Researcher: A glutamate stands out amid the largely hydrophobic site on our target, a STAS domain-containing protein from Streptomyces. The binder is a nanobody, numbered sequentially along its chain.

Target: MPPSRFSVRHQDRGTRVAITVVGDIDLTTAPLVRGALARCLPARTVDVDLTGVGFCDVSALNVFVAAAEAIGRTGAVLRLHRPPDSLVRVVRITGCALHLSSPRPAGEGRGEALPSPLAG

Starting binder: QVQLVESGGGSAQPGGSLRLSCAVSGSTFIILAMGWFRQAPGKQRELVARINSSNGSTNYADSVKGRFTISRDNGWNTVYLQSNSLKPEDSAVYYCNVTGLNEDEWTFMAYWGQGTQVTVSS

The predicted pose of the binder on its target:
């Protein structure tokens, strides 16, 4: 097994914590990410920078879901920055249902106001 | 906004059963998990059961394994907790939870119901 350079770093920013991950998140490294996120509790908003992550599998998603549950008990949120395409694919494949409303990928529409006859 | 409304709480005798329901409504881009948490006076809120949206896999607290069963409807609009063989230590406020993802901002958010009281007499 080739050695990999995997690291998780945190920076306390008061009301927020920044987590930077480098390397792939899979079954062997996900526990390290889970441990780092657990140390952010209780209750601060957590920003996870994934710029240095080349691959995530479902074990990464499960870590983030569990962390979001814990962080969210106090109203704080977990935000990911620059998730790799593999994580995007895992989220879409593993059964997230968009059933209450459609996302709006475009910005808010520019209303072109047409003159409307007021009833009269 | 996501709204969660629990029902089915109340009083039971030891050994009895209750079925909790949670109706989920409003807008959610991606639902990743639904679950039940509980909080007894003086204690921290703890996970009771979770069901993952991906394949329906479940997680249970050791204290409820074999007695409680989490389930959901096909549309992920309602999550249930069938609570059998109830014990006095199961007395708590039970909270429905949904964890979801706003894919546009990649923000994970947890939503919580107002809670429903379960009381098991001693």
């Amino acid at each position: 097994m080739p050695p990999s350079r995997f690291s998780v770093r945190h920076q306390d920013r008061g009301t927020r914590v920044a987590i930077t991950v480098v390397g792939d998140i899979d079954l062997t490294t996900a526990p390290l990410v889970r441990g780092a996120l657990a140390r952010c509790l209780p209750a601060r908003t957590v920003d996870v920078d994934l710029t240095g992550v080349g691959f995530c599998d479902v074990s990464a998603l499960n870590v983030f879901v569990a962390a979001a549950e814990a962080i969210g008990r106090t109203g704080a949120v977990l935000r990911l920055h620059r998730p790799p395409d593999s994580l995007v694919r895992v989220v879409r494949i593993t059964g997230c249902a968009l059933h209450l409303s459609s996302p709006r990928p475009a910005g808010e529409g520019r209303g072109e106001a047409l003159p409307s006859p007021l009833a009269g | 906004q996501v709204q969660l409304v629990e029902s089915g709480g109340g009083s039971a005798q030891p050994g009895g059963s209750l079925r909790l329901s949670c109706a989920v409504s409003g807008s959610t881009f991606i639902i990743l998990a639904m679950g039940w948490f509980r909080q007894a006076p003086g204690k921290q809120r703890e996970l009771v059961a979770r069901i993952n949206s991906s394949n329906g896999s479940t997680n249970y607290a050791d204290s409820v394994k074999g007695r409680f069963t989490i389930s959901r409807d096909n549309g992920w609009n309602t999550v249930y907790l069938q609570s059998n063989s109830l014990k006095p230590e199961d007395s708590a406020v039970y909270y429905c939870n949904v964890t979801g993802l706003n894919e546009d901002e990649w923000t994970f958010m947890a939503y919580w119901g107002q809670g429903t009281q379960v009381t098991v007499s001693s």

How do they meet?

Modeller: That glutamate, the target's Glu69, forms a salt bridge with the binder's Arg50. In CDR3, Trp106 and Phe108 cover hydrophobic side chains and hydrogen-bond, backbone to backbone, with the target's Leu80 and Leu78. Every structure and binding effect here is computed, not measured.

Researcher: If we make Ser54→Thr and Asn97→Asp, do we lose affinity?

Modeller: Yes, predicted affinity falls. In CDR2, Thr54 keeps serine's contact with the target's Thr94, adds Leu61 and hydrogen-bonds to Asn62. In CDR3, Asp97 loses asparagine's faint contact with the target's Glu69, and the pose shifts. Like charges may repel, but neither mutation is isolated. Both are dropped.

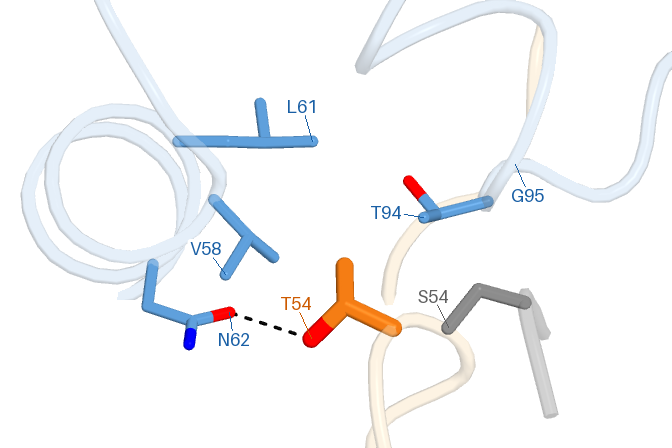
Ser54→Thr near the target's Leu61, Asn62 and Thr94, with the old side chain gray, the new one orange and target residues blue. The close-ups each come from a single predicted structure, whose polar contacts are dashed; only those that persist from model to model count as bonds in the text.

Researcher: Do Phe29→Val and Trp106→Phe reduce the binder's hold?

Modeller: Yes, the modelled hold is reduced. In CDR1, Phe29 only grazes the target's Ala97 and Leu98, whereas Val29 makes a backbone hydrogen bond with Leu98. Phe106 retains most of tryptophan's contacts but misses the target's Val91, so the smaller ring may cover this patch less well. We keep the starting design.

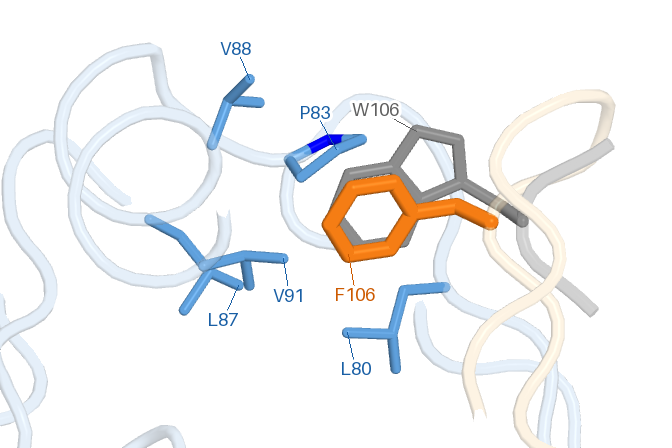
Trp106→Phe by the target's Leu80, Pro83, Leu87, Val88 and Val91, with the old binder laid onto the new pose.

Researcher: Suppose Leu32→Met were introduced. What would happen to binding?

Modeller: It is predicted to improve. This CDR1 leucine rests against the target's Leu61 and Val65. Methionine keeps both and reaches Val91 and Gly95, probably because its longer, flexible chain fits the hydrophobic surface better. This becomes the best design so far.

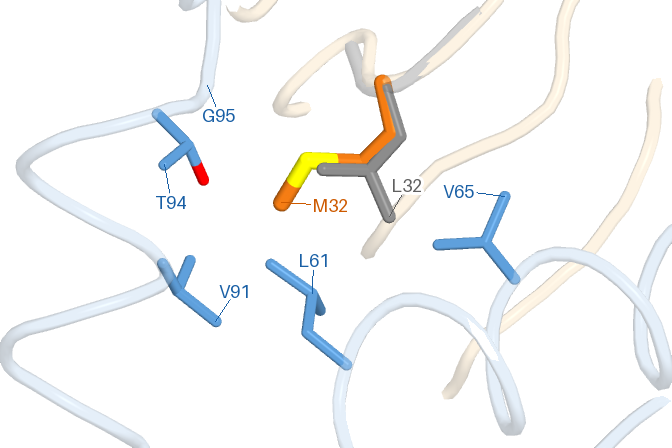
Leu32→Met among the target's Leu61, Val65, Val91 and Gly95, with the old binder laid onto the new pose.

Researcher: Judge the Asn52→Arg mutant: does binding drop?

Modeller: No, computed binding holds about steady. Asn52, in CDR2, has no stable contact, and arginine merely brushes the target's Asn62 and Val65, finding no partner for its charge. It is not carried forward.

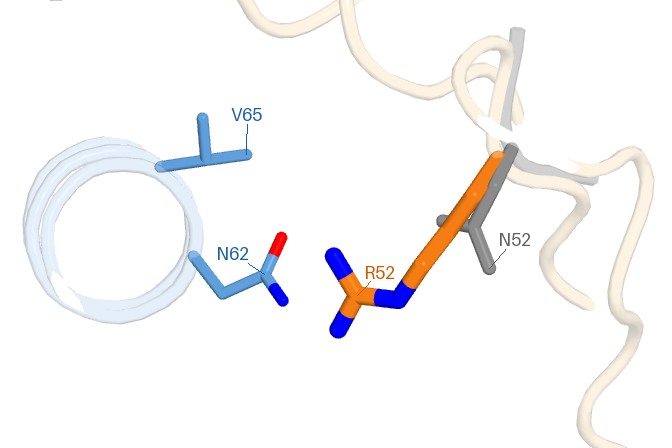
Asn52→Arg near the target's Asn62 and Val65.

Researcher: Weaker or stronger: the binder with Ala110→Ser?

Modeller: Weaker, by prediction. Either side chain at this CDR3 position only skims the target's Ala68, Glu69 and Gly72, so local contacts don't explain it. The pose shifts, however, and CDR1 loses backbone hydrogen bonds to the target's Cys96 and Leu98, which may be the cost. Alanine stays.

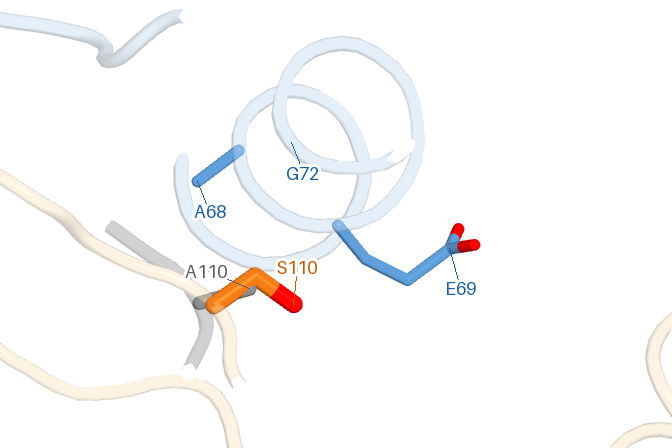
Ala110→Ser beside the target's Ala68, Glu69 and Gly72.

Researcher: If we make Thr28→Asn and Ala33→Ser, do we lose affinity?

Modeller: No, we are predicted to gain it. Neither original CDR1 residue has a lasting contact. In a shifted pose, Asn28 lightly meets the target's Leu98, and Ser33 its Val65 and Glu69. A hydroxyl may suit the glutamate's surroundings, but such faint contacts explain little. Both mutations join the best design so far.

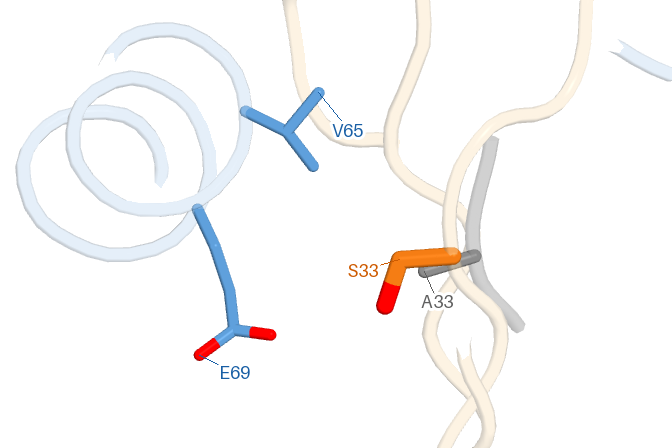
Ala33→Ser near the target's Val65 and Glu69.

Researcher: Do Gly26→Lys, Ile30→Thr, Ile31→Leu and Glu105→Tyr loosen the hold?

Modeller: Yes, the computed hold is greatly reduced. Lys26 loses glycine's light contact with the target loop around Leu98. Thr30 keeps the target's Gly95 but gives up Val91 and Ala97. Leu31 still meets Leu98 but lacks the backbone bond to the target's Cys96. In CDR3, Tyr105 turns a faint contact with the target's Arg79 into a hydrogen bond involving backbone. The pose shifts, and CDR1's loosened grip probably outweighs that gain. None is kept.

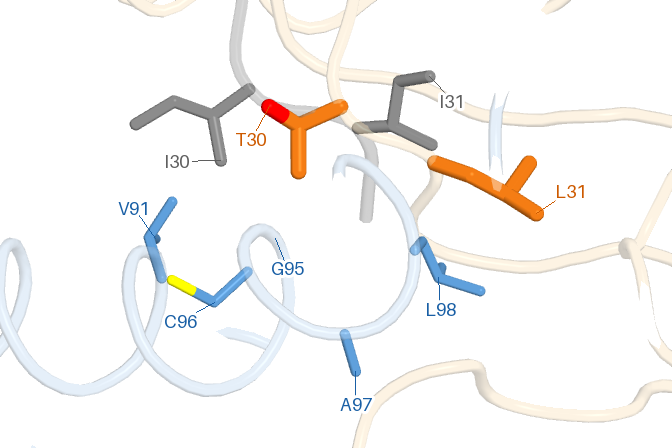
Ile30→Thr and Ile31→Leu by the target's Val91, Gly95, Cys96, Ala97 and Leu98.

Researcher: Suppose we introduce Leu101→Asp. What happens?

Modeller: Binding would be expected to weaken sharply. This CDR3 leucine lies against the target's Val91, whereas aspartate makes no stable contact and the binder sits differently. Burying a charge against hydrophobic surface is costly, which is the likely reason. Leucine stays.

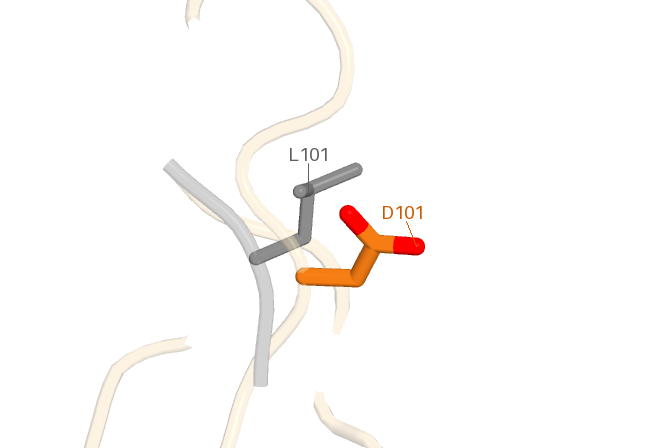
Leu101→Asp, with the old binder laid onto the new pose and no target residue close enough to draw.

Researcher: Judge the mutant with Phe29→Leu and Thr99→Ser: does binding drop?

Modeller: Yes, it drops steeply in the prediction. Leu29 keeps the backbone bond to the target's Leu98 but loses phenylalanine's packing there, and the binder's Val2 loses Leu98 too. In CDR3, Thr99 sits against the target's Val65, Ala68 and Glu69, while serine, lacking the methyl, only grazes Val65 and Glu69. Either loss could matter, and both mutations are discarded.

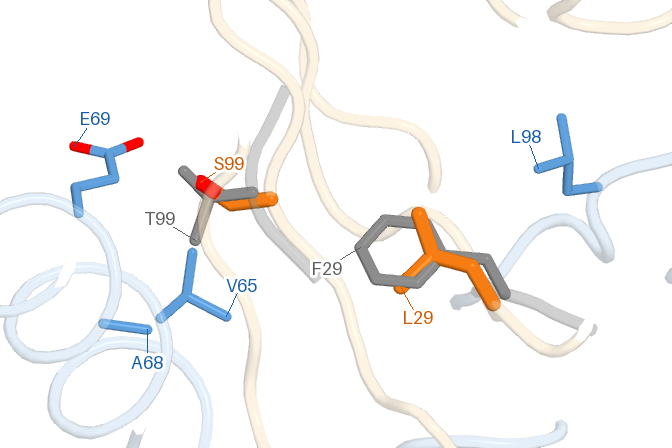
Phe29→Leu and Thr99→Ser with the target's Val65, Ala68, Glu69 and Leu98.

Researcher: Weaker or stronger: Met109→Tyr with Ala110→Ser?

Modeller: Neither, as modelled. Tyrosine takes over methionine's contact with the target's Val77, and Ser110 sits closer against its Gly72 than alanine does. Serine's earlier penalty therefore seems to depend on context. The best design so far is unchanged.

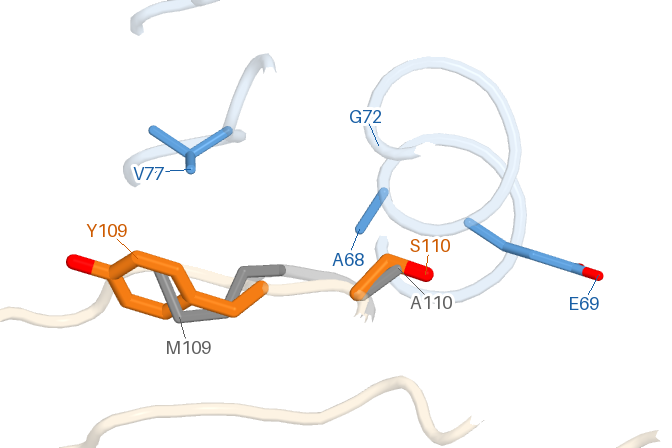
Met109→Tyr and Ala110→Ser by the target's Ala68, Glu69, Gly72 and Val77.

Researcher: If we make Trp106→Phe and Phe108→Asn, do we lose affinity?

Modeller: Yes, predicted affinity falls heavily, and no reliable pose emerges. Trp106 normally spans the target's surface from Leu80 to Val91, while Phe108 nestles among its Leu61, Phe64, Val65, Leu78 and Leu80. Shrinking one ring and replacing the other with a polar amide plausibly undermines the hydrophobic core. Neither is kept.

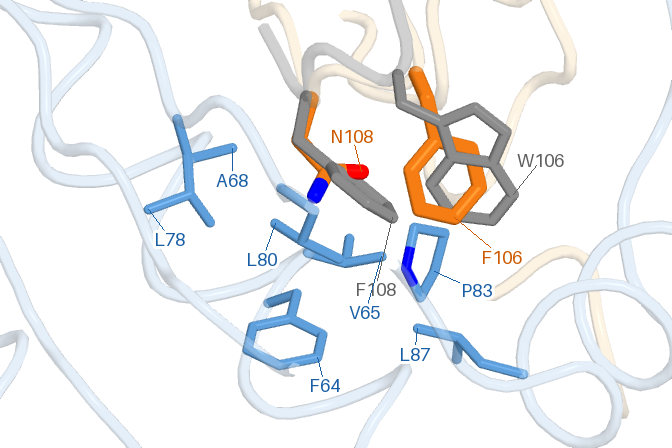
Trp106→Phe and Phe108→Asn, laid onto the earlier pose, by the target's Phe64, Leu78, Leu80 and Leu87.

Researcher: Does Ala110→Gly reduce the hold?

Modeller: Yes, the predicted hold is reduced. Of alanine's light contacts with the target's Ala68, Glu69 and Gly72, only Ala68 remains. Losing the methyl may leave a gap or make CDR3 floppier. We retain alanine.

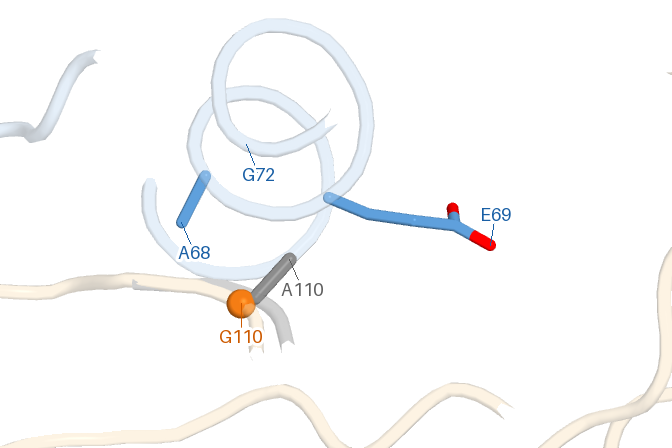
Ala110→Gly beside the target's Ala68, Glu69 and Gly72.

Researcher: Suppose Arg50→Lys and Phe108→Met were introduced. What then?

Modeller: Little change is expected. Lysine preserves the salt bridge to the target's Glu69. Met108 loses the target's Leu61 but keeps the other hydrophobic contacts and the backbone bond to Leu78. Charge and hydrophobic bulk appear to matter more here than exact identity. Neither mutation is adopted.

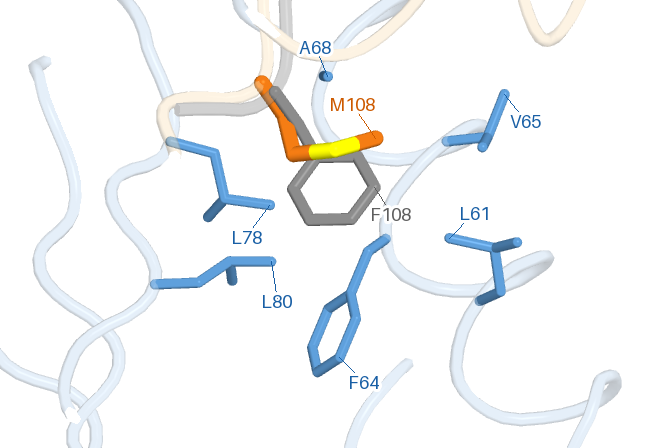
Phe108→Met among the target's Leu61, Phe64, Val65, Leu78 and Leu80.

Researcher: Judge Asn28→Thr with Glu103→Leu: does binding drop?

Modeller: Yes, computed binding drops a long way. Thr28 trades a faint contact with the target's Leu98 for one with Leu100. In CDR3, Leu103 brushes the target's Val91, where glutamate has no stable contact in the best design so far. The losses elsewhere may matter more: the binder's Val2, Ile30 and Met32 lose the target's Leu98, Val91 and Gly95, respectively. Both mutations are dropped.

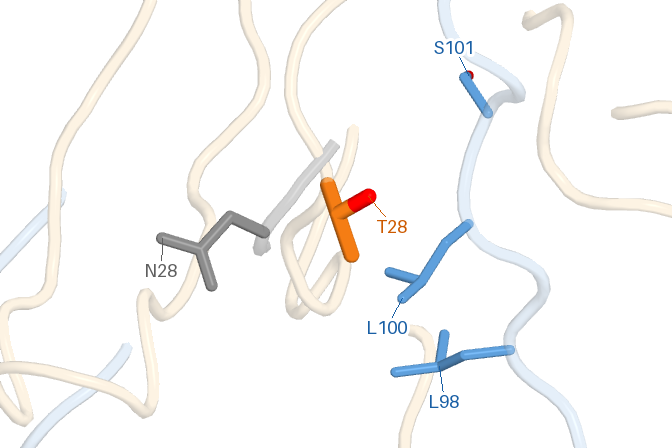
Asn28→Thr near the target's Leu98, Leu100 and Ser101.

Researcher: Weaker or stronger: Asn52→Arg, Ser54→Ile, Thr58→Ile and Ala110→Ser together?

Modeller: Stronger, by prediction. In a shifted pose, Arg52 forms a salt bridge with the target's Glu69, which asparagine does not reach, and the binder's Ser33 hydrogen-bonds to that glutamate too. Ile54 leaves the target's Thr94 for Leu61 and Asn62, Ser110 settles against its Gly72, and position 58 still makes no stable contact. Arg52 and Ser110 each brought no gain alone in an earlier design, so context seems to matter, and no single mutation earns the credit. All four enter the best design so far.

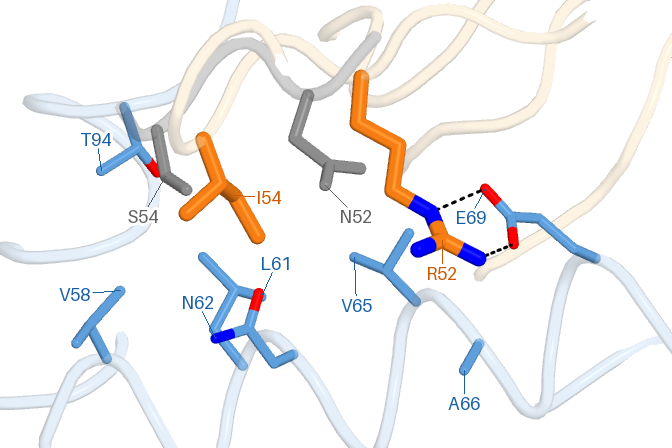
Asn52→Arg and Ser54→Ile by the target's Leu61, Asn62, Glu69 and Thr94.

Researcher: If we make Phe29→Leu, Arg52→Ser, Ile54→Trp and Thr99→Asp, do we lose affinity?

Modeller: Yes, predicted affinity falls severely, leaving no trustworthy pose. The mutations remove the ring resting on the target's Leu98, take away a salt bridge to its Glu69, add bulk by its Leu61 and put a negative charge next to Glu69. Any of these could contribute, and none is kept.

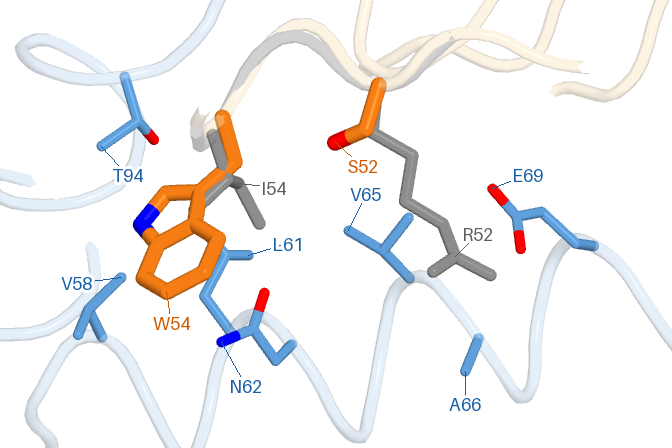
Arg52→Ser and Ile54→Trp, laid onto the earlier pose, by the target's Leu61, Asn62 and Glu69.

Researcher: Which design is best overall?

Modeller: The one carrying Thr28→Asn, Leu32→Met, Ala33→Ser, Asn52→Arg, Ser54→Ile, Thr58→Ile and Ala110→Ser. It is predicted to bind far better than the start, with a confidently modelled interface.

Final binder: QVQLVESGGGSAQPGGSLRLSCAVSGSNFIIMSMGWFRQAPGKQRELVARIRSINGSINYADSVKGRFTISRDNGWNTVYLQSNSLKPEDSAVYYCNVTGLNEDEWTFMSYWGQGTQVTVSS

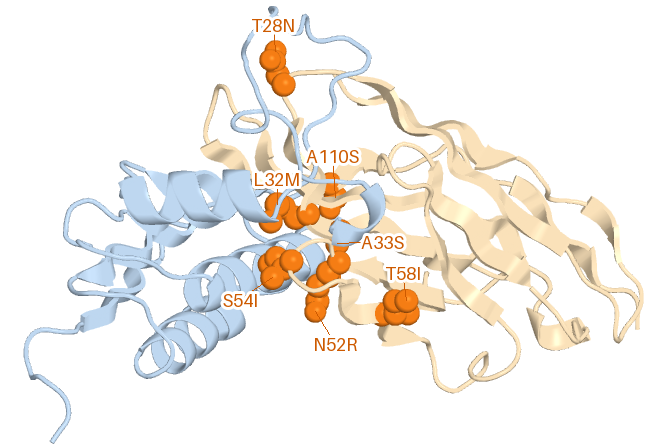
The final complex, with the target pale blue, the binder pale orange and side chains that differ from the start as orange spheres.

Researcher: What does this target want from a binder?

Modeller: The predictions favor large hydrophobic side chains at binder positions 106 and 108, tryptophan and phenylalanine or perhaps methionine, with their backbones bonded to the target's Leu80 and Leu78. In CDR1 they favor Phe29, Ile30 and Ile31 along the target loop from Gly95 to Leu98, and Met32 against its Leu61 and Val65. The target's Glu69 suits positive charges at binder positions 50 and 52, with Ser33's hydroxyl and Thr99 alongside. They disfavor aspartate in place of the binder's Leu101, glycine at 110, and combinations that shrink the hydrophobic anchors or put acidic residues near the target's Glu69.